Side-chain substitutions in a minibinder against a DUF4367 protein

The target was a DUF4367 domain-containing protein from Cyanophyceae.

Target sequence: MRSKLSSTIALSALSFALSLSISSFTIRSASADVGLPVNQVTQALQRVRVPLLIPERLPFSGEDKIYWQTTVEPKGYSIAFVYEPDCKGTYCYLGSFSAEQGGNIERGSNGELVEGVTLAKGKKAQYRLFRGAYHTAFLSWKERGVLYKVTIKNGSKEQVIQIANSAINGGFRR

Starting minibinder sequence: MNEEKVKKFLENLKKKYEEAVEEAEKKQEEGKLTDEDLSEVMLEDEVLDYAEYAFKKGASIEKVKEKVAKKREEVKKKLQ

Predicted structure:
Amino acid sequence: MRSKLSSTIALSALSFALSLSISSFTIRSASADVGLPVNQVTQALQRVRVPLLIPERLPFSGEDKIYWQTTVEPKGYSIAFVYEPDCKGTYCYLGSFSAEQGGNIERGSNGELVEGVTLAKGKKAQYRLFRGAYHTAFLSWKERGVLYKVTIKNGSKEQVIQIANSAINGGFRR
Amino acid sequence: MNEEKVKKFLENLKKKYEEAVEEAEKKQEEGKLTDEDLSEVMLEDEVLDYAEYAFKKGASIEKVKEKVAKKREEVKKKLQ
Repeated sequence: MRSKLSSTIALSALSFALSLSISSFTIRSASADVGLPVNQVTQALQRVRVPLLIPERLPFSGEDKIYWQTTVEPKGYSIAFVYEPDCKGTYCYLGSFSAEQGGNIERGSNGELVEGVTLAKGKKAQYRLFRGAYHTAFLSWKERGVLYKVTIKNGSKEQVIQIANSAINGGFRR
Repeated sequence: MNEEKVKKFLENLKKKYEEAVEEAEKKQEEGKLTDEDLSEVMLEDEVLDYAEYAFKKGASIEKVKEKVAKKREEVKKKLQ
């Protein structure tokens, strides 16, 4: 329904609402300094063909329960962090970790340059902050031909770096 | 719940979303797209998604209208 957006607008709205077709959902609560259950997430993503990274630790603080949902796509996968166990849209969306074979690091709105950062194990990444009403933090890097991306709505640079480093330090699960 | 009123309310939200996207795409082509424009698209996307979900869960149109109005006011304040 909302699939026809420009590349900038589509990235800001995130594509998770459009990829609900084939996925295994495992519902777990996560709090500050609590991570994803790696074995369960790996099993949910067993049909994924790209090298699998999973952010084991999630640096979220707060009182709300946080759940995870997986989506498998032909060229990659997504792990959505959500406030509702049956979330299917943007209203309950907190963020995501995703991978896309052949994906490209995106430029900011209006051609704005992104900030380069160095992640664990020397990986070079690009950080971007959407400063509108939703202050969304993005961090992306490429590895083995795959674009890995962290997106956190109302997030911080530190949060997206911590999530990315958790995934990198945990190593490829396949 | 009144299915006809719910249907018309959702159609109005879909129209607002489509208008926000169209305006943002026009501004992007002109090189004038702003974070405020993108925030309007994100707002309309979020309230539409919320309403669709909430009605499927049996929420009343009055409750949904109230939450949509609160979200619009919240975003309006952040953009000032």

All structures and outcomes described here were computed from a model, and remain plausible predictions that no measurement has confirmed.

The first mutant, S39D with M42F in binder helix 2, was disfavored by the calculation relative to the starting sequence, which remained the working design. Ser39 had hydrogen-bonded to the backbone of target Ala133, while Met42 lay against target Phe130 and Tyr134. The mutant could not be placed reliably, and either the added charge or the rigid ring may have been responsible.

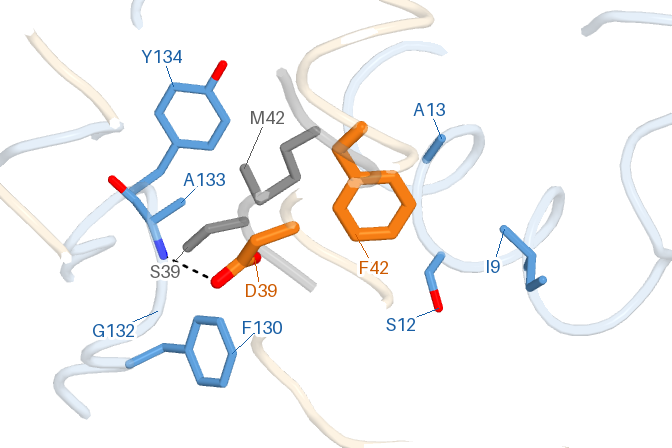
S39D and M42F near target Phe130, Ala133 and Tyr134, with old side chains in gray, new ones in orange and target residues in blue. Each close-up shows one of several predicted models, with close polar atoms joined by dashes; the description keeps to bonds found in a majority of the models.

E46D with D49E, also in helix 2, was predicted to be damaging. Binder Glu46 had touched target Tyr91 and hydrogen-bonded to Tyr134; binder Asp49 had formed a salt bridge with target Arg2 and hydrogen-bonded to Thr90. No clear binding mode emerged although both charges were conserved, suggesting that side-chain length mattered at one or both positions.

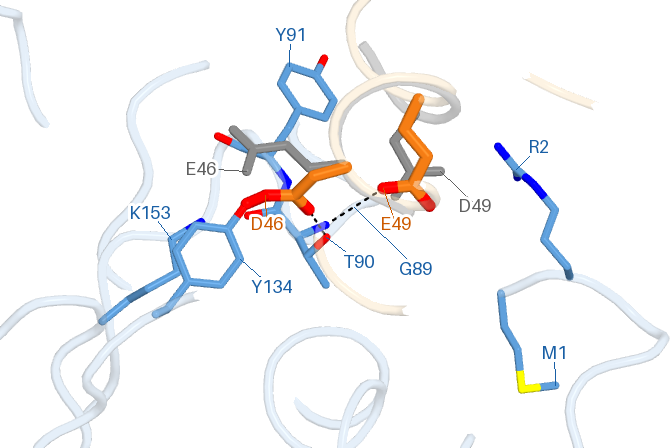
E46D and D49E with target Arg2, Thr90, Tyr91 and Tyr134.

The mutant carrying Y17R in helix 1 and L48F in helix 2 was expected to be a weaker binder. Both original residues had rested against target Arg2. Another arginine nearby might repel it, but the new contacts were uncertain and neither substitution was tested alone.

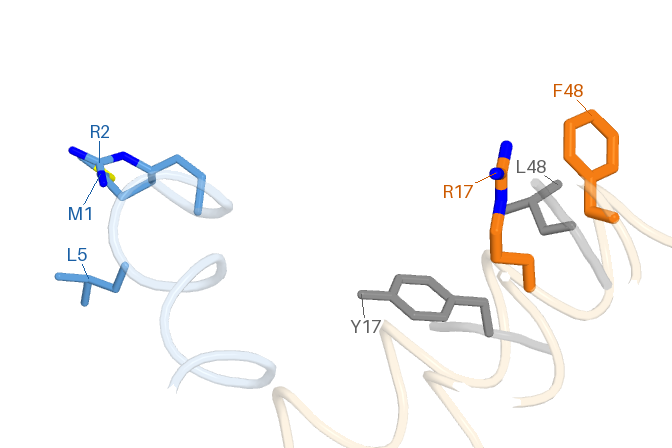
Y17R and L48F with target Met1, Arg2 and Leu5.

Pairing M42L with E46D was disfavored, and gave no dependable complex. Branched leucine may have fitted target Phe130 and Tyr134 less well than flexible methionine, or the shorter aspartate may have fallen short of the target tyrosines that Glu46 had reached.

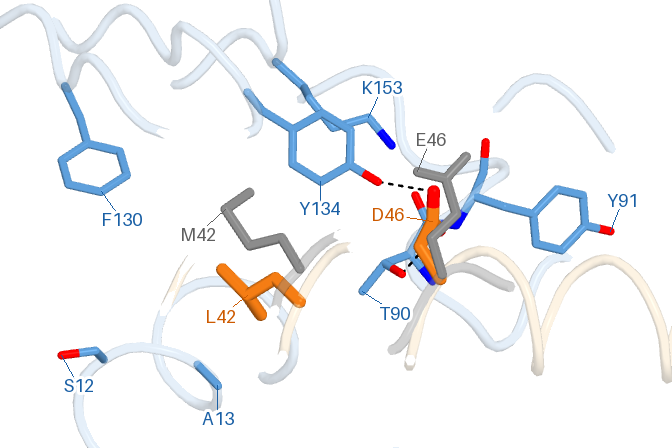
M42L and E46D with target Tyr91, Phe130 and Tyr134.

E25Q in helix 1 with D45G in helix 2 was predicted to be damaging. Binder Glu25 had only grazed target Lys4, Leu5 and Ser6, whereas Asp45 had paired with target Arg2 and hydrogen-bonded to Thr90. Glycine removes the side chain and tends to loosen helices, a possible reason why the mutant found no definite position.

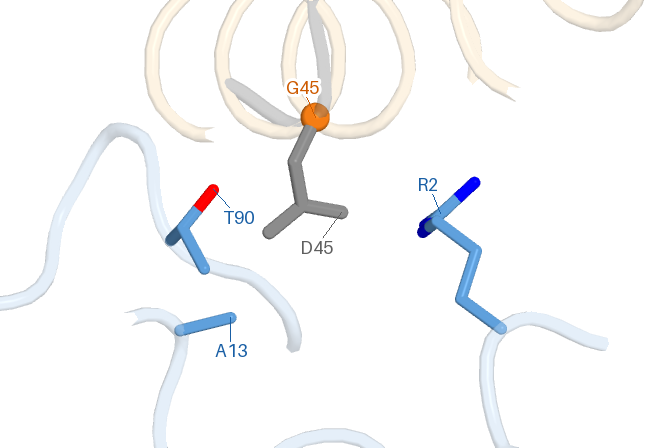
D45G overlaid on the working design's pose, near target Arg2 and Thr90.

The calculation disfavored E46R on its own. A longer, positive side chain replaced the glutamate beside target Tyr91 and Tyr134, with target Lys153 nearby. Its contacts could not be established, but both bulk and charge seemed ill suited to this site.

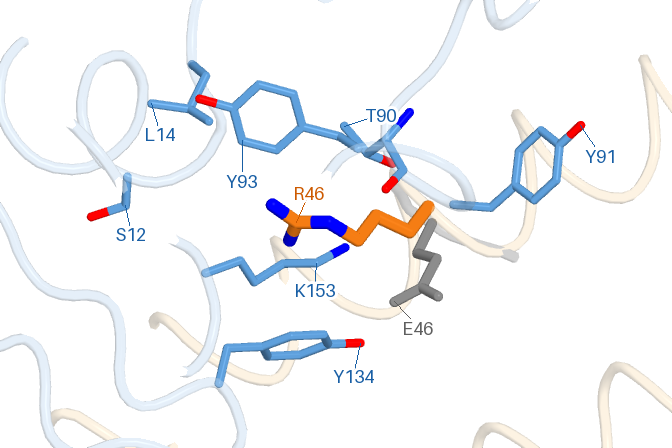
E46R overlaid on the working design's pose, with target Tyr91, Tyr134 and Lys153.

E25M alone was expected to give a weaker binder, and left the arrangement of the complex uncertain. The glancing contacts of binder Glu25 with target Lys4, Leu5 and Ser6 did not explain the loss.

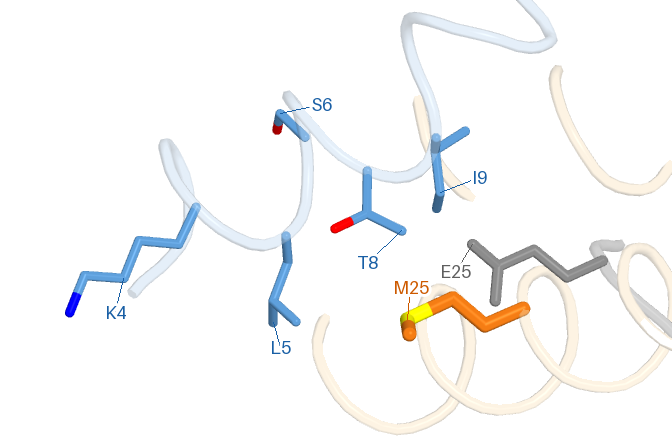
E25M beside target Lys4, Leu5 and Ser6.

S39A was predicted to be damaging. It removed only the hydroxyl from the serine that had bonded to the backbone of target Ala133, yet no trustworthy placement remained. That hydrogen bond probably helped to locate helix 2 against the target loop.

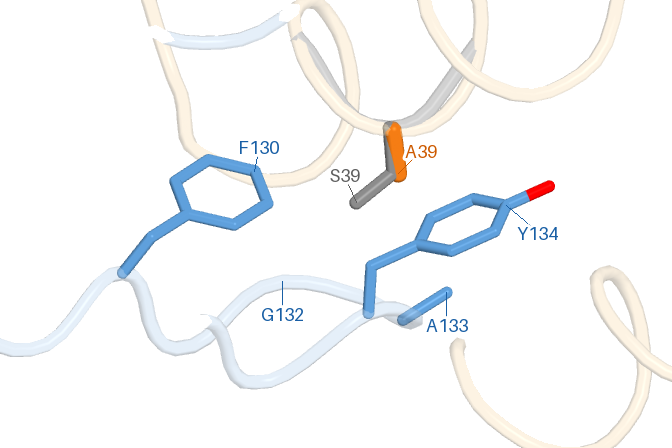
S39A overlaid on the working design's pose, near target Gly132 and Ala133.

M42E was disfavored, with no well-defined interface. Methionine had offered a nonpolar surface to target Phe130 and Tyr134, and a carboxylate there would probably shed water for little compensation.

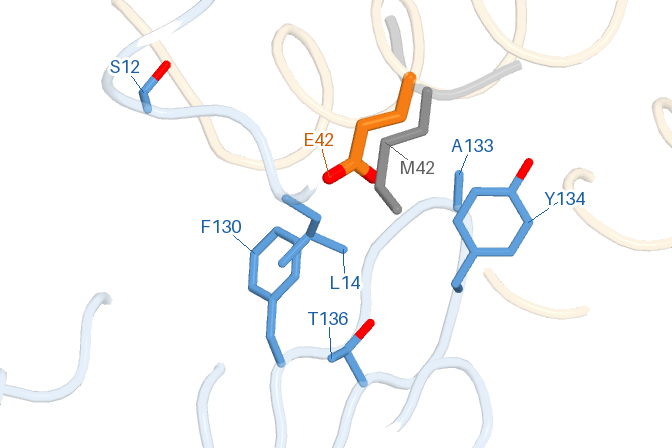
M42E with target Phe130 and Tyr134.

D35R with D45K, both in helix 2, was expected to weaken binding, so the starting sequence was still the working design. Binder Asp35 had lain against target Phe130, and Asp45 had been paired with target Arg2. Lysine could turn that attraction into repulsion, although the mutant's geometry was unresolved and either charge reversal might have contributed.

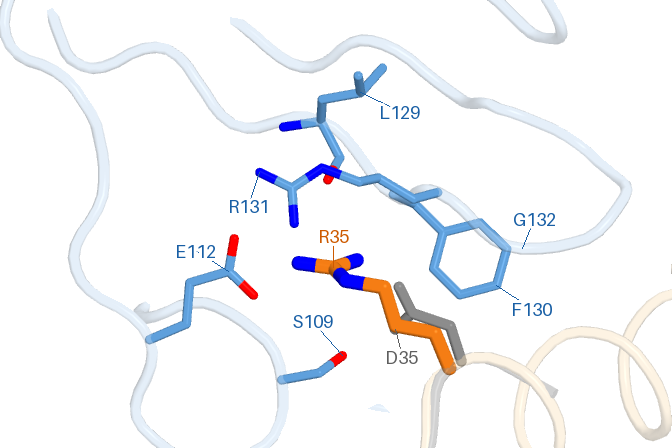
D35R overlaid on the working design's pose, near target Ser109, Glu112 and Phe130.

D49S in helix 2 with K71F in helix 3 was predicted to be highly advantageous, and this mutant became the working design. Ser49 gave up the salt bridge to target Arg2, stayed against Gly89, and hydrogen-bonded to the backbone of Tyr91 as well as Thr90. A small hydroxyl plausibly suited this close approach to the main chain. Binder Lys71 had leaned on target Tyr134, whereas Phe71 merely brushed target Ala133.

Elsewhere, binder Ser39 and Met42 gained contact with target Gly132, and binder Glu46 exchanged its hydrogen bond to target Tyr134 for one to Thr90. Binder Lys14 left target Met1, and binder Asp45 lost a hydrogen bond to target Thr90. The gain could not be assigned to either substitution separately.

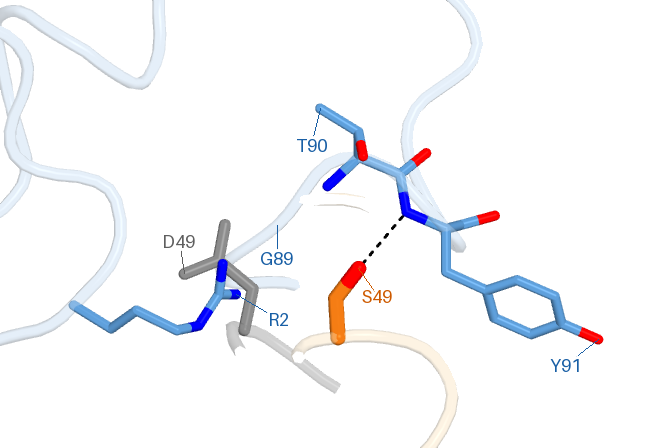
D49S with target Arg2, Gly89, Thr90 and Tyr91.

A24Q in helix 1 was strongly disfavored against this new working design. Ala24 had made only marginal contact with target Ile9. Glutamine may have needed more room than was available, but there was no reliable structure to show this.

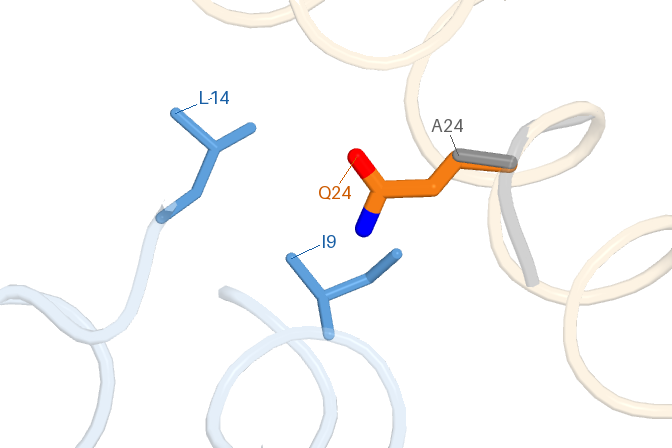
A24Q overlaid on the working design's pose, near target Ile9 and Leu14.

The mutant combining L33A with E46L was expected to be a much weaker binder. Leu33, in a binder loop, had made no persistent target contact. Glu46 had hydrogen-bonded to target Thr90 and the Tyr91 backbone and formed a salt bridge with Lys153. A leucine side chain can do neither, which may explain why no convincing complex formed, though L33A could also have contributed.

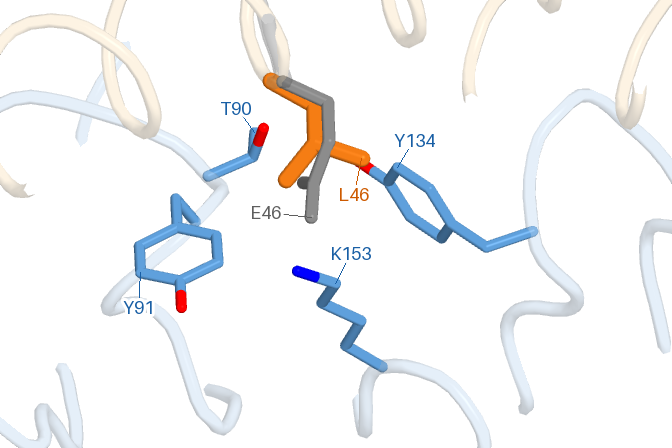
E46L overlaid on the working design's pose, with target Thr90, Tyr91 and Lys153.

D35E with E46A was predicted to be severely damaging, and its interface could not be defined. Lengthening binder Asp35 may have disturbed its hydrogen bond to target Ser109 and its contact with Phe130. Alanine at position 46 again removed the carboxylate that had linked target Thr90, Tyr91 and Lys153.

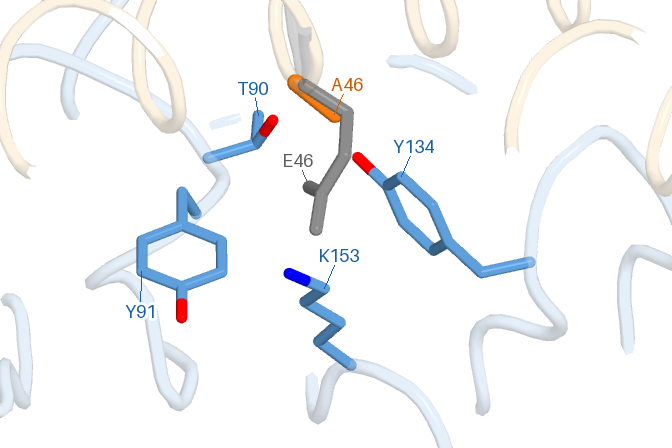
E46A overlaid on the working design's pose, with target Thr90, Tyr91 and Lys153.

K78R in helix 3 was favored by the calculation and joined D49S and K71F in the working design. Like lysine, arginine hydrogen-bonded to the backbone of target Ala133, while binder Gln28 gained contact with target Ile9. The broader guanidinium group may have met the backbone carbonyl at a better angle, although the local contacts showed no difference.

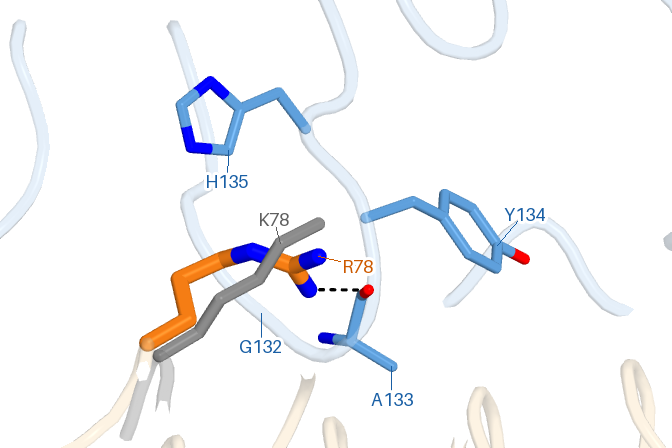
K78R with target Gly132, Ala133, Tyr134 and His135.

L43A in helix 2 was expected to give a far weaker binder. Both leucine and alanine only skimmed target Ala133, but the binder shifted: its Gln28 and Leu33 lost contact with target Ile9, which met binder Val41 instead. Leu43 may therefore have acted indirectly, by supporting the arrangement of the binder's helices.

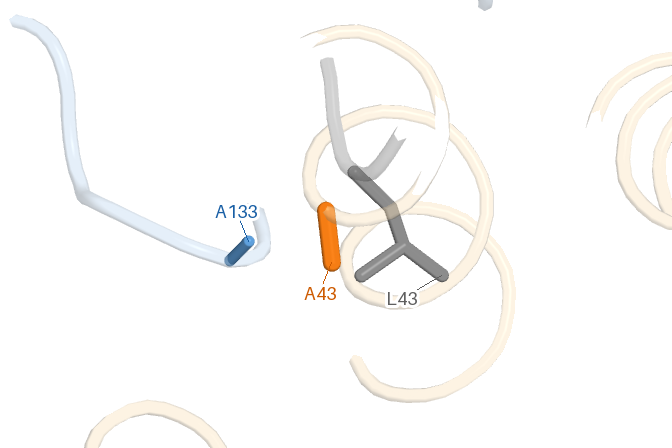
L43A beside target Ala133.

S49L in helix 2 with V75S in helix 3 was heavily disfavored, and could not be positioned with any certainty. Leucine added bulk and removed the hydroxyl next to the backbone of target Thr90 and Tyr91. Serine at position 75 reduced the nonpolar surface that had covered target Ala133. Either change could have accounted for the result.

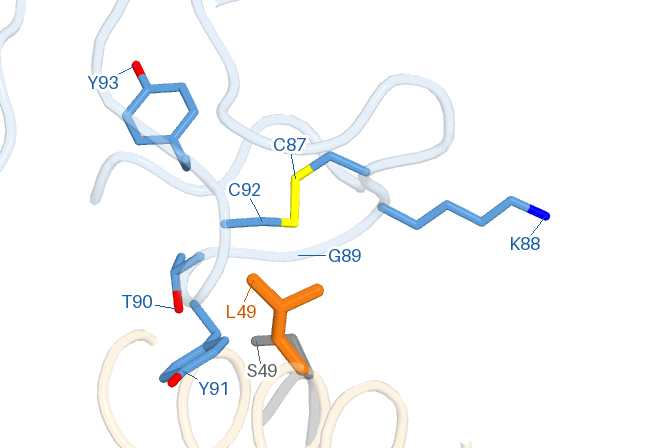
S49L overlaid on the working design's pose, with target Gly89, Thr90 and Tyr91.

The best design overall carried D49S, K71F and K78R. Its interface was modelled with confidence, and it was expected to be a much stronger binder than the starting sequence.

Final sequence: MNEEKVKKFLENLKKKYEEAVEEAEKKQEEGKLTDEDLSEVMLEDEVLSYAEYAFKKGASIEKVKEKVAKFREEVKKRLQ

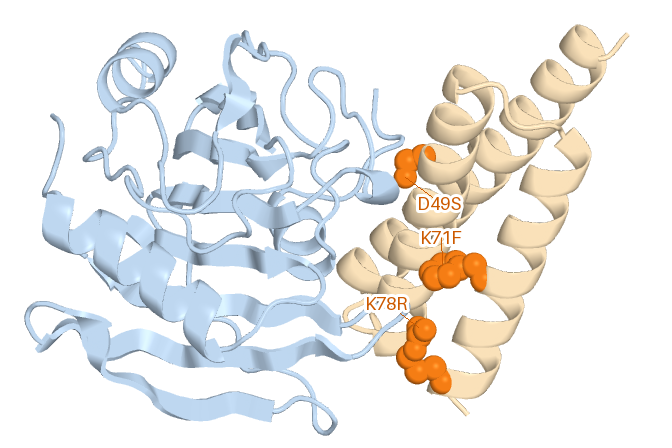
The whole final complex, with the target in pale blue, the binder in pale orange and side chains that differ from the start as orange spheres.

For this target, the predictions favored a binder whose helix 2 spanned two target segments, Gly89 to Tyr91 and Phe130 to Tyr134. Against the first, they favored glutamate at binder position 46, reaching target Thr90, Tyr91 and Lys153, with Asp45 and a small hydrogen-bonding serine at 49 alongside, although that serine was assessed only together with Phe71. Against the second, they favored a serine hydroxyl at 39, flexible nonpolar methionine at 42 and, from helix 3, arginine at 78, with Ser39 and Arg78 both engaging the backbone of target Ala133. Binder Leu38, Val75 and Leu79 added nonpolar contact, and helix 1 met target Leu5, Ser6 and Ile9.

The single substitutions argued against a negative charge at 42, arginine at 46 and loss of the hydroxyl at 39. The paired ones cautioned, less directly, against shortening or neutralizing Glu46, removing the acid at 45 and placing a larger side chain at 49. The calculation also favored keeping Ala24, Glu25 and Leu43, so slight contact with the target did not mean that a position was free to change.